A lone histidine stands among the acidic and hydrophobic side chains that dominate this site on a response regulator receiver protein from Fulvivirga imtechensis. Facing it is a 67-residue helical minibinder. All structures and effects on binding here are model predictions, and experiments might show otherwise.

Target sequence: MVTCLLVDDDPDDHEIFEIALHDLDEGHSCHVVSTGLDAISLLEEERSFTPEFIFIDVNMPYISGFDCLRQVKKIQRLDTVPVIMYSTSAAQKDISEARHLGASHYFVKPIRMSLLSETLARLLHKESLPFVIP

Starting binder: MSRASRRARNAEMRELRAKIKAFLLSRPIRDLFANIDNVSDDELFEIWVREYRPYRRRQRRRARAAR

Here is the predicted structure of the unmutated complex.
């Protein structure tokens, strides 16, 4: 069983992520926050909350997904937690920025539910994947 | 997949299909709604990505601009 944190301001994307995670049928759970500021507050204030994977959308209000990534990487207790950018953007500058800031992967939001579920399974099982997915 | 998990997953997919069906019925599209109950989950999700998600994002932008 794995606990994920999803940082994404789009409630429709929340629903899709939950469905894909449930499709794995492994008892995984997802905690969802709608802003990068809420993510940072949660991770700093709830020290017993240690997600095993963090997914961050690039485009969010208030602070960007990259700003959120930068701040999460400063939290020492989370040093070994993979942080994955999860974005509709396949722009090279966004991929390069995520890599520079220390993201574990850049996961471009797929157009197939089966690919989303399959990729989540591979990630949560710690299989080797390229930095950019797909 | 356990029976409970499969039932929960199927219920979630039924709810998603119902949302997309209601959305498609609100649009002037010819025969897509006649087939919506029979498309695969991947086809349903592709409609969600190509049509539903962009529509919902536009509606949220308009709501913010109107404030």
């Amino acid at each position: 069983m794995v606990t994920c944190l999803l940082v994404d301001d789009d409630p429709d994307d929340h629903e899709i992520f939950e469905i894909a995670l449930h499709d794995l049928d492994e008892g995984h759970s997802c905690h969802v926050v709608s802003t990068g500021l809420d993510a940072i507050s949660l991770l700093e204030e709830e020290r017993s909350f240690t997600p095993e994977f963090i997914f961050i959308d690039v485009n969010m209000p208030y602070i960007s997904g990259f700003d959120c990534l930068r701040q999460v990487k400063k939290i020492q207790r989370l040093d070994t937690v993979p942080v994955i950018m999860y974005s509709t953007s396949a722009a090279q500058k966004d991929i390069s920025e995520a890599r520079h800031l220390g993201a574990s992967h850049y996961f471009v939001k797929p157009i197939r539910m089966s690919l989303l579920s399959e990729t989540l399974a591979r990630l949560l099982h710690k299989e080797s994947l390229p930095f950019v997915i797909p | 997949m356990s029976r409970a998990s499969r039932r929960a997953r199927n219920a979630e997919m039924r709810e998603l299909r119902a949302k997309i069906k209601a959305f498609l019925l609100s649009r002037p599209i010819r025969d897509l709604f006649a087939n919506i109950d029979n498309v695969s989950d991947d086809e349903l999700f592709e409609i969600w990505v190509r049509e539903y998600r962009p529509y919902r994002r536009r509606q949220r932008r308009r709501a913010r601009a109107a404030r």

Each step mutates the binder and compares the result with the reference, the best design so far, which changes only when a variant surpasses it.

The first step combines L16I and R56Q. Binder Leu16 rests against target Ile16 and Ile19, while Arg56 forms a salt bridge with target Asp12. The pair is predicted to be very harmful, and no reliable binding pose emerges. Glutamine gives up the charge and isoleucine branches closer to the backbone; either could be responsible.

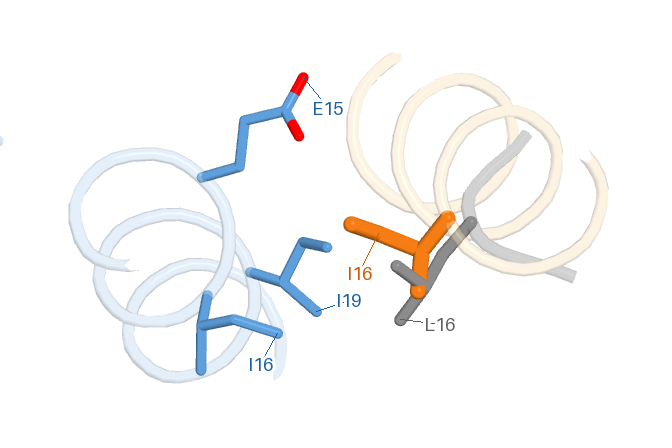
L16I beside target Glu15, Ile16 and Ile19, with the old side chain gray, the new one orange and target residues blue. Here and below, any dashes link polar atoms that lie close in one sampled model; the discussion ignores those that don't recur across predictions.

W48Y replaces a tryptophan lying across target Asp12, Asp13 and Ile16. By the model, this variant is less likely to bind. Its placement is uncertain, but the smaller, more polar ring may cover that surface less well.

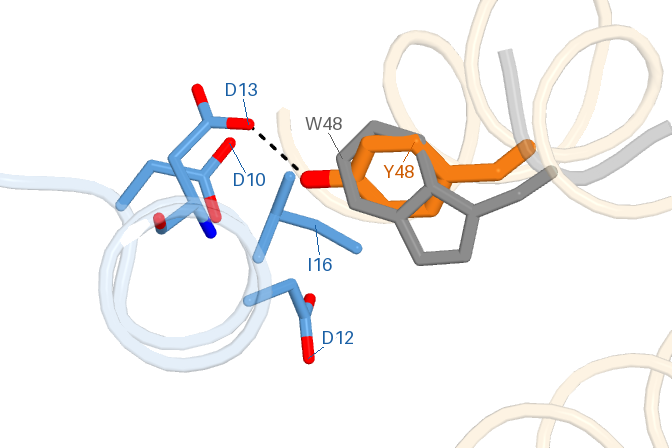
W48Y with target Asp10, Asp12, Asp13 and Ile16.

R9T and E12I alter the first helix, where Arg9 pairs with target Asp23 and Glu12 touches target Ile19 and hydrogen-bonds to the histidine, His22. Binding becomes much less likely in the model, which finds no dependable pose. Neither new side chain can reproduce its predecessor's polar link, a plausible cause.

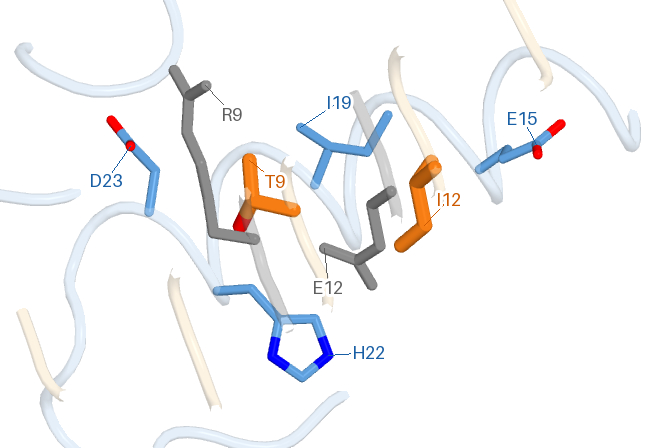
E12I and R9T near target Glu15, Ile19, His22 and Asp23.

Next come F45L and Q59E. Phe45 sits against target Ile16, Ile111, Arg112 and Met113, whereas Gln59 has no lasting contact. The combination is predicted to be harmless, without gain, and is not kept. Leu45 touches the same four residues, binder Met13 reaches target Met113, and binder Glu46 packs against target Ile111 with a backbone-to-backbone hydrogen bond. This patch apparently does not require an aromatic ring.

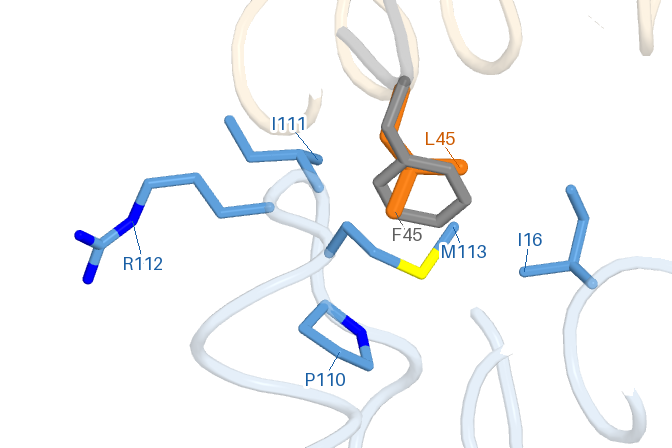
F45L among target Ile16, Pro110, Ile111, Arg112 and Met113.

R9K and E12R revisit the partners of target Asp23 and His22. The prediction is that they are harmful, with no well-defined pose. Lysine preserves the charge at position 9, but its different geometry, or the charge reversal at position 12, may disrupt the polar links.

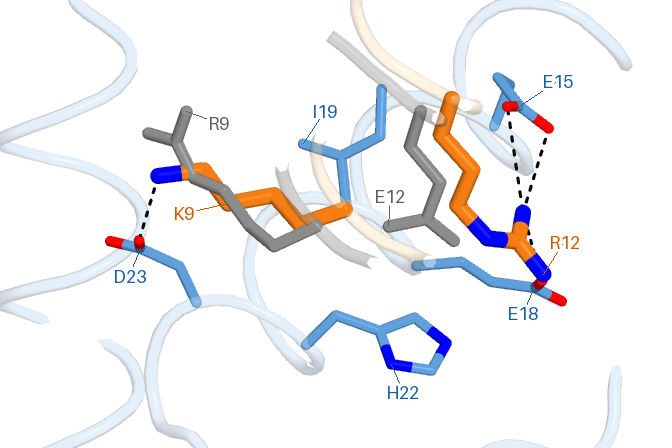
E12R and R9K near target Glu15, Glu18, Ile19, His22 and Asp23.

L16S and E46P change the leucine on target Ile16 and Ile19 and a glutamate that only grazes target Ile111. The model rates this design less likely to bind and cannot place it securely. Serine offers little hydrophobic surface, and proline could distort the third helix.

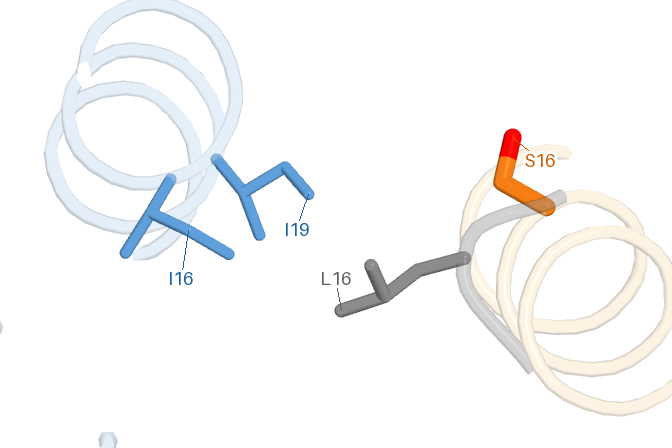
L16S by target Ile16 and Ile19, with the variant superposed on the earlier design's pose.

D42E and R60N act at opposite ends of the third helix. Asp42 touches target Arg112 and hydrogen-bonds to the backbone of target Met113 and Ser114 and to the serine itself; Arg60 bridges target Asp10 and Asp12. Together they are predicted to be severely harmful, leaving the pose unresolved. A longer carboxylate might overshoot its partners, and asparagine cannot form salt bridges.

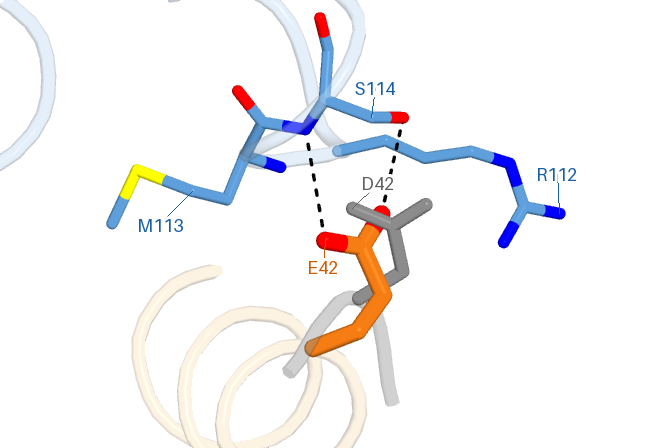
D42E with target Arg112, Met113 and Ser114.

E12Q and D42S neutralize the residues bonded to target His22 and to the target's Met113–Ser114 segment. This variant is far less likely to bind, by the model, and has no trustworthy pose. Both replacements can hydrogen-bond, so charge or exact geometry probably matters at one position or both.

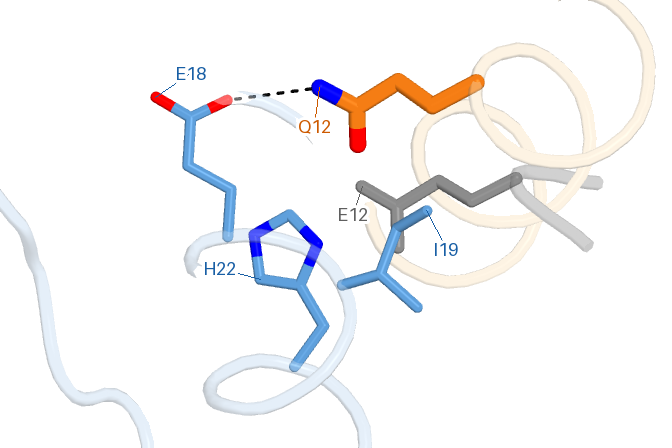
E12Q near target Glu18, Ile19 and His22.

A8F enlarges a first-helix alanine that has no persistent target contact. The mutation is predicted to be helpful, and this design becomes the reference. Phe8 forms no stable contact either, and binder Met1 loses touch with target Asp23, so the contacts do not explain the gain.

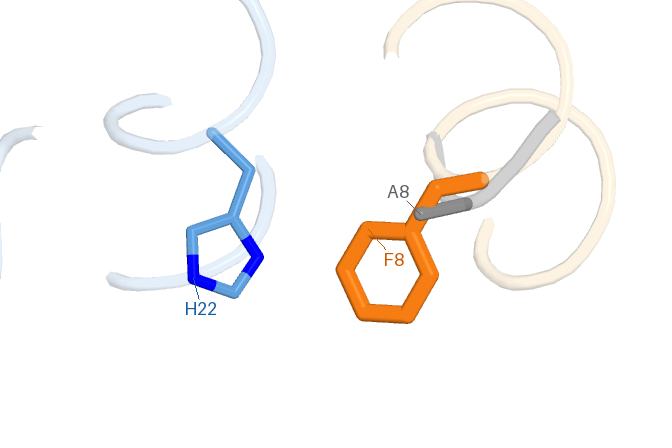
A8F with target His22.

With Phe8 in place, W48Y again replaces the tryptophan over target Asp12, Asp13 and Ile16. The model predicts it to be harmful. Tyr48 stays against target Asp12 and Ile16 but trades packing on Asp13 for hydrogen bonds to it. Binder Glu15 also nears the like-charged target Glu15. The new bonds seem not to make up for the broader indole ring.

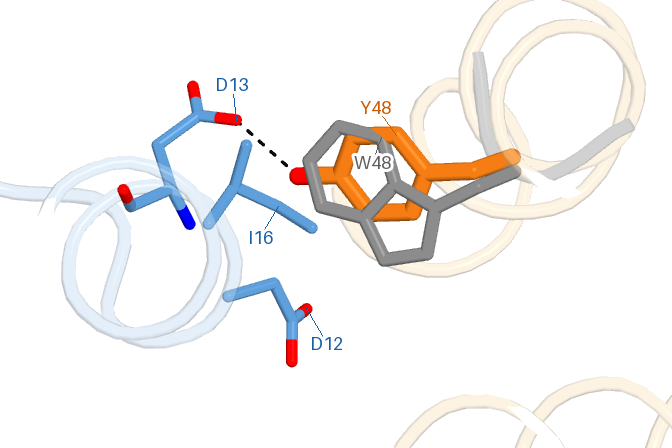
W48Y against target Asp12, Asp13 and Ile16.

L16F and W48F put phenylalanine in place of the leucine on target Ile16 and Ile19 and of that same tryptophan. The predicted effect is harmless, and the reference stands. Phe48 no longer touches target Asp13, while Phe16 adds contact with target Glu15. One ring's growth may offset the other's shrinkage, or position 48 may accept a ring more readily without a hydroxyl.

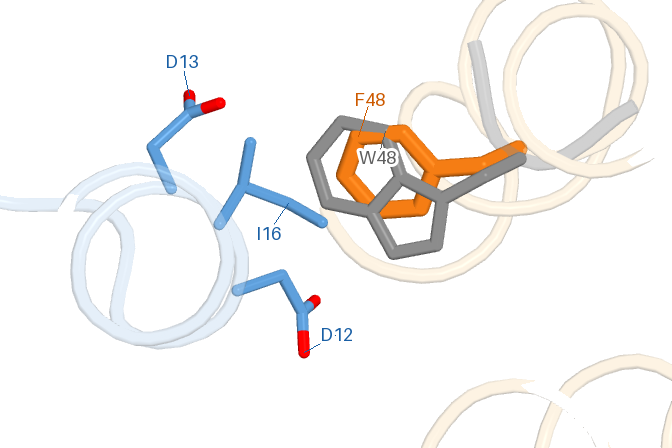
W48F against target Asp12, Asp13 and Ile16.

D42R and V49L change the aspartate bonded to the target's Met113–Ser114 segment and a valine touching target Ile111. The computed likelihood of binding falls sharply, and no pose is convincing. Arginine is ill suited to accepting backbone hydrogen bonds and would bring positive charge near target Arg112, although the bulkier leucine could also contribute.

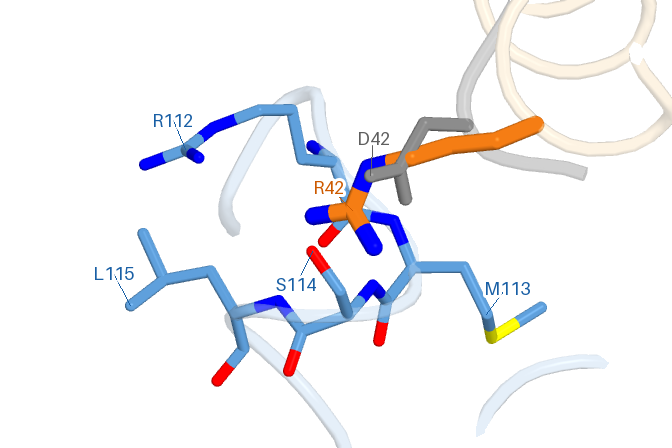
D42R by target Arg112, Met113, Ser114 and Leu115, with the variant superposed on the earlier design's pose.

K19R and E46G concern the lysine paired with target Glu15 and the glutamate brushing target Ile111. Predicted to be harmless, they leave the reference unchanged. Arg19 keeps the salt bridge and Gly46 remains a marginal contact, suggesting that either basic residue serves at position 19 and that side chain 46 adds little.

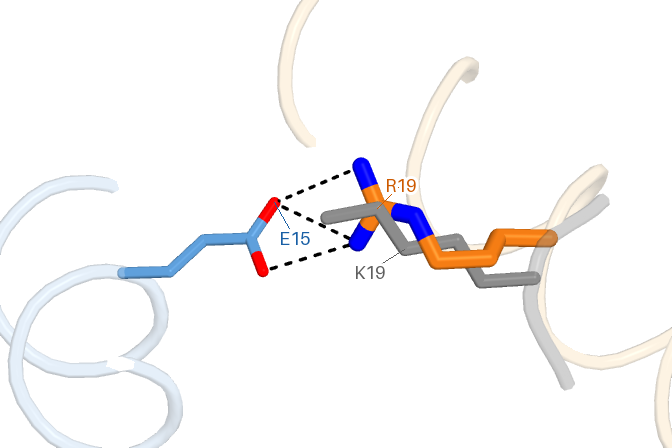
K19R with target Glu15.

P28G changes a loop proline with no regular target contact, and accompanies F45L, at the ring on target Ile16, Ile111, Arg112 and Met113. The design is much more likely to bind, by the model, and becomes the reference. Leu45 retains all four partners, and the links from binder Met13 to target Met113 and from binder Glu46 to target Ile111 reappear. Leucine may let the helices settle closer, and glycine may relax the loop. However, the same contacts brought no gain alongside Q59E, before Phe8 was present, so neither mutation can take sole credit.

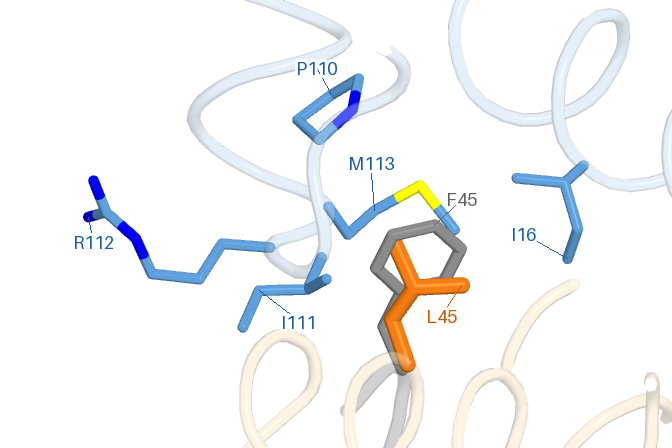
F45L within the patch of target Ile16, Pro110, Ile111, Arg112 and Met113.

On this background, W48Y once more exchanges the tryptophan covering target Asp12, Asp13 and Ile16. It is predicted to be strongly harmful. Tyr48 loses target Asp13, while binder Glu12 loses its bond to target His22 and binder Arg57 its bridge to target Asp10. Reduced coverage may let the binder shift.

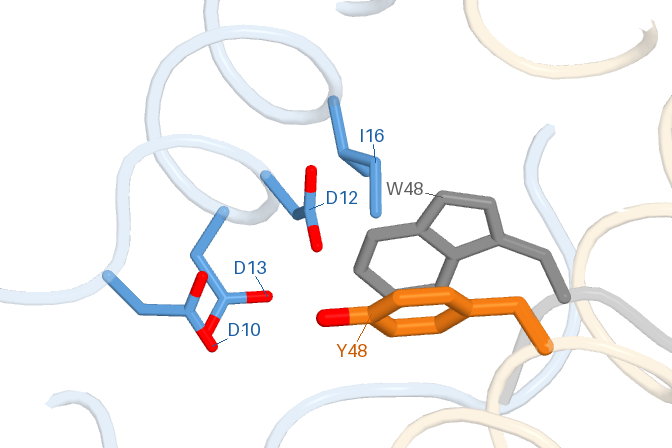
W48Y beside target Asp10, Asp12, Asp13 and Ile16.

R56K shortens the arginine that both packs and pairs with target Asp12. The model makes binding far less likely. Lys56 bridges target Asp10 and Asp12 but no longer packs on the latter, and binder Arg57 loses target Asp10. The links to target His22 from binder Glu12 and to target Met113 from binder Met13 also disappear. Arginine's flat guanidinium group probably matters beyond its charge.

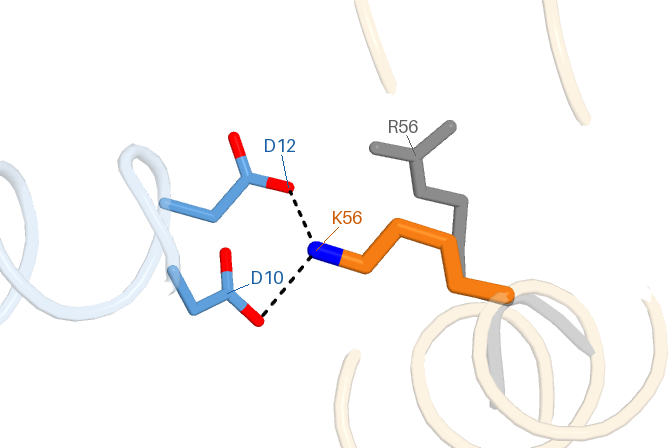
R56K with target Asp10 and Asp12, the old binder superposed on the new pose.

I20V and A65L change two residues without sustained target contacts. The predicted result is very harmful. Neither new residue engages the target, yet binder Glu12 loses its bond to target His22, and target Asp12 loses its packing with binder Arg56 and its bridge with binder Arg60. The effect appears indirect, perhaps through altered packing within the binder.

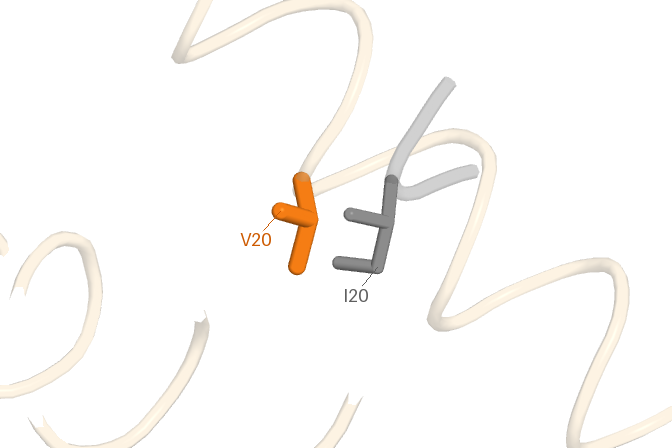
I20V, with no target residue close enough to be drawn.

The best design overall carries A8F, P28G and F45L. By the model it is far more likely to bind than the starting design, and its interface is confidently predicted, with Phe8 now resting on target His22.

Final binder: MSRASRRFRNAEMRELRAKIKAFLLSRGIRDLFANIDNVSDDELLEIWVREYRPYRRRQRRRARAAR

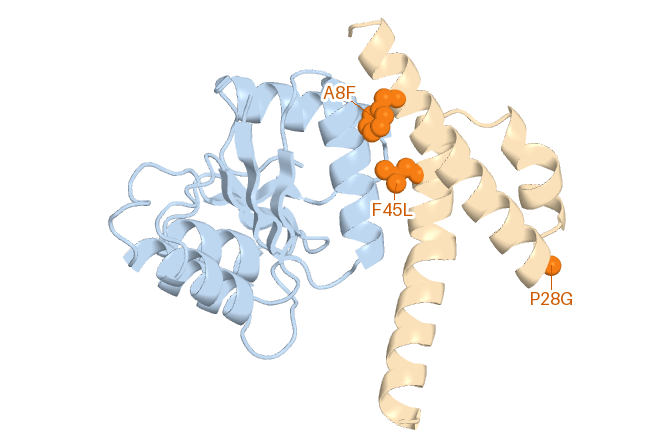
The final complex, with the target pale blue, the binder pale orange and side chains that differ from the start as orange spheres.

The predictions favor a hydrophobic center held between polar anchors. Binder Met13, Leu16, Leu45, Trp48 and Val49 cover the surface formed by target Ile16, Ile19, Ile111 and Met113. Position 45 accepts leucine or phenylalanine, and position 48 is best left as tryptophan, with phenylalanine tolerated alongside Phe16. Arginines at binder positions 53, 56, 57 and 60 meet target Asp10, Asp12 and Asp13, and a basic residue at 19 meets target Glu15. Binder Arg9, Glu12 and Asp42 appear worth retaining for target Asp23, His22 and the Met113–Ser114 segment, respectively, though they were mutated only in pairs. Phenylalanine at 8 is favored, as is glycine at 28 together with Leu45. The predictions argue most clearly against tyrosine at 48 and lysine at 56, and against assuming that residues outside the interface are free to change.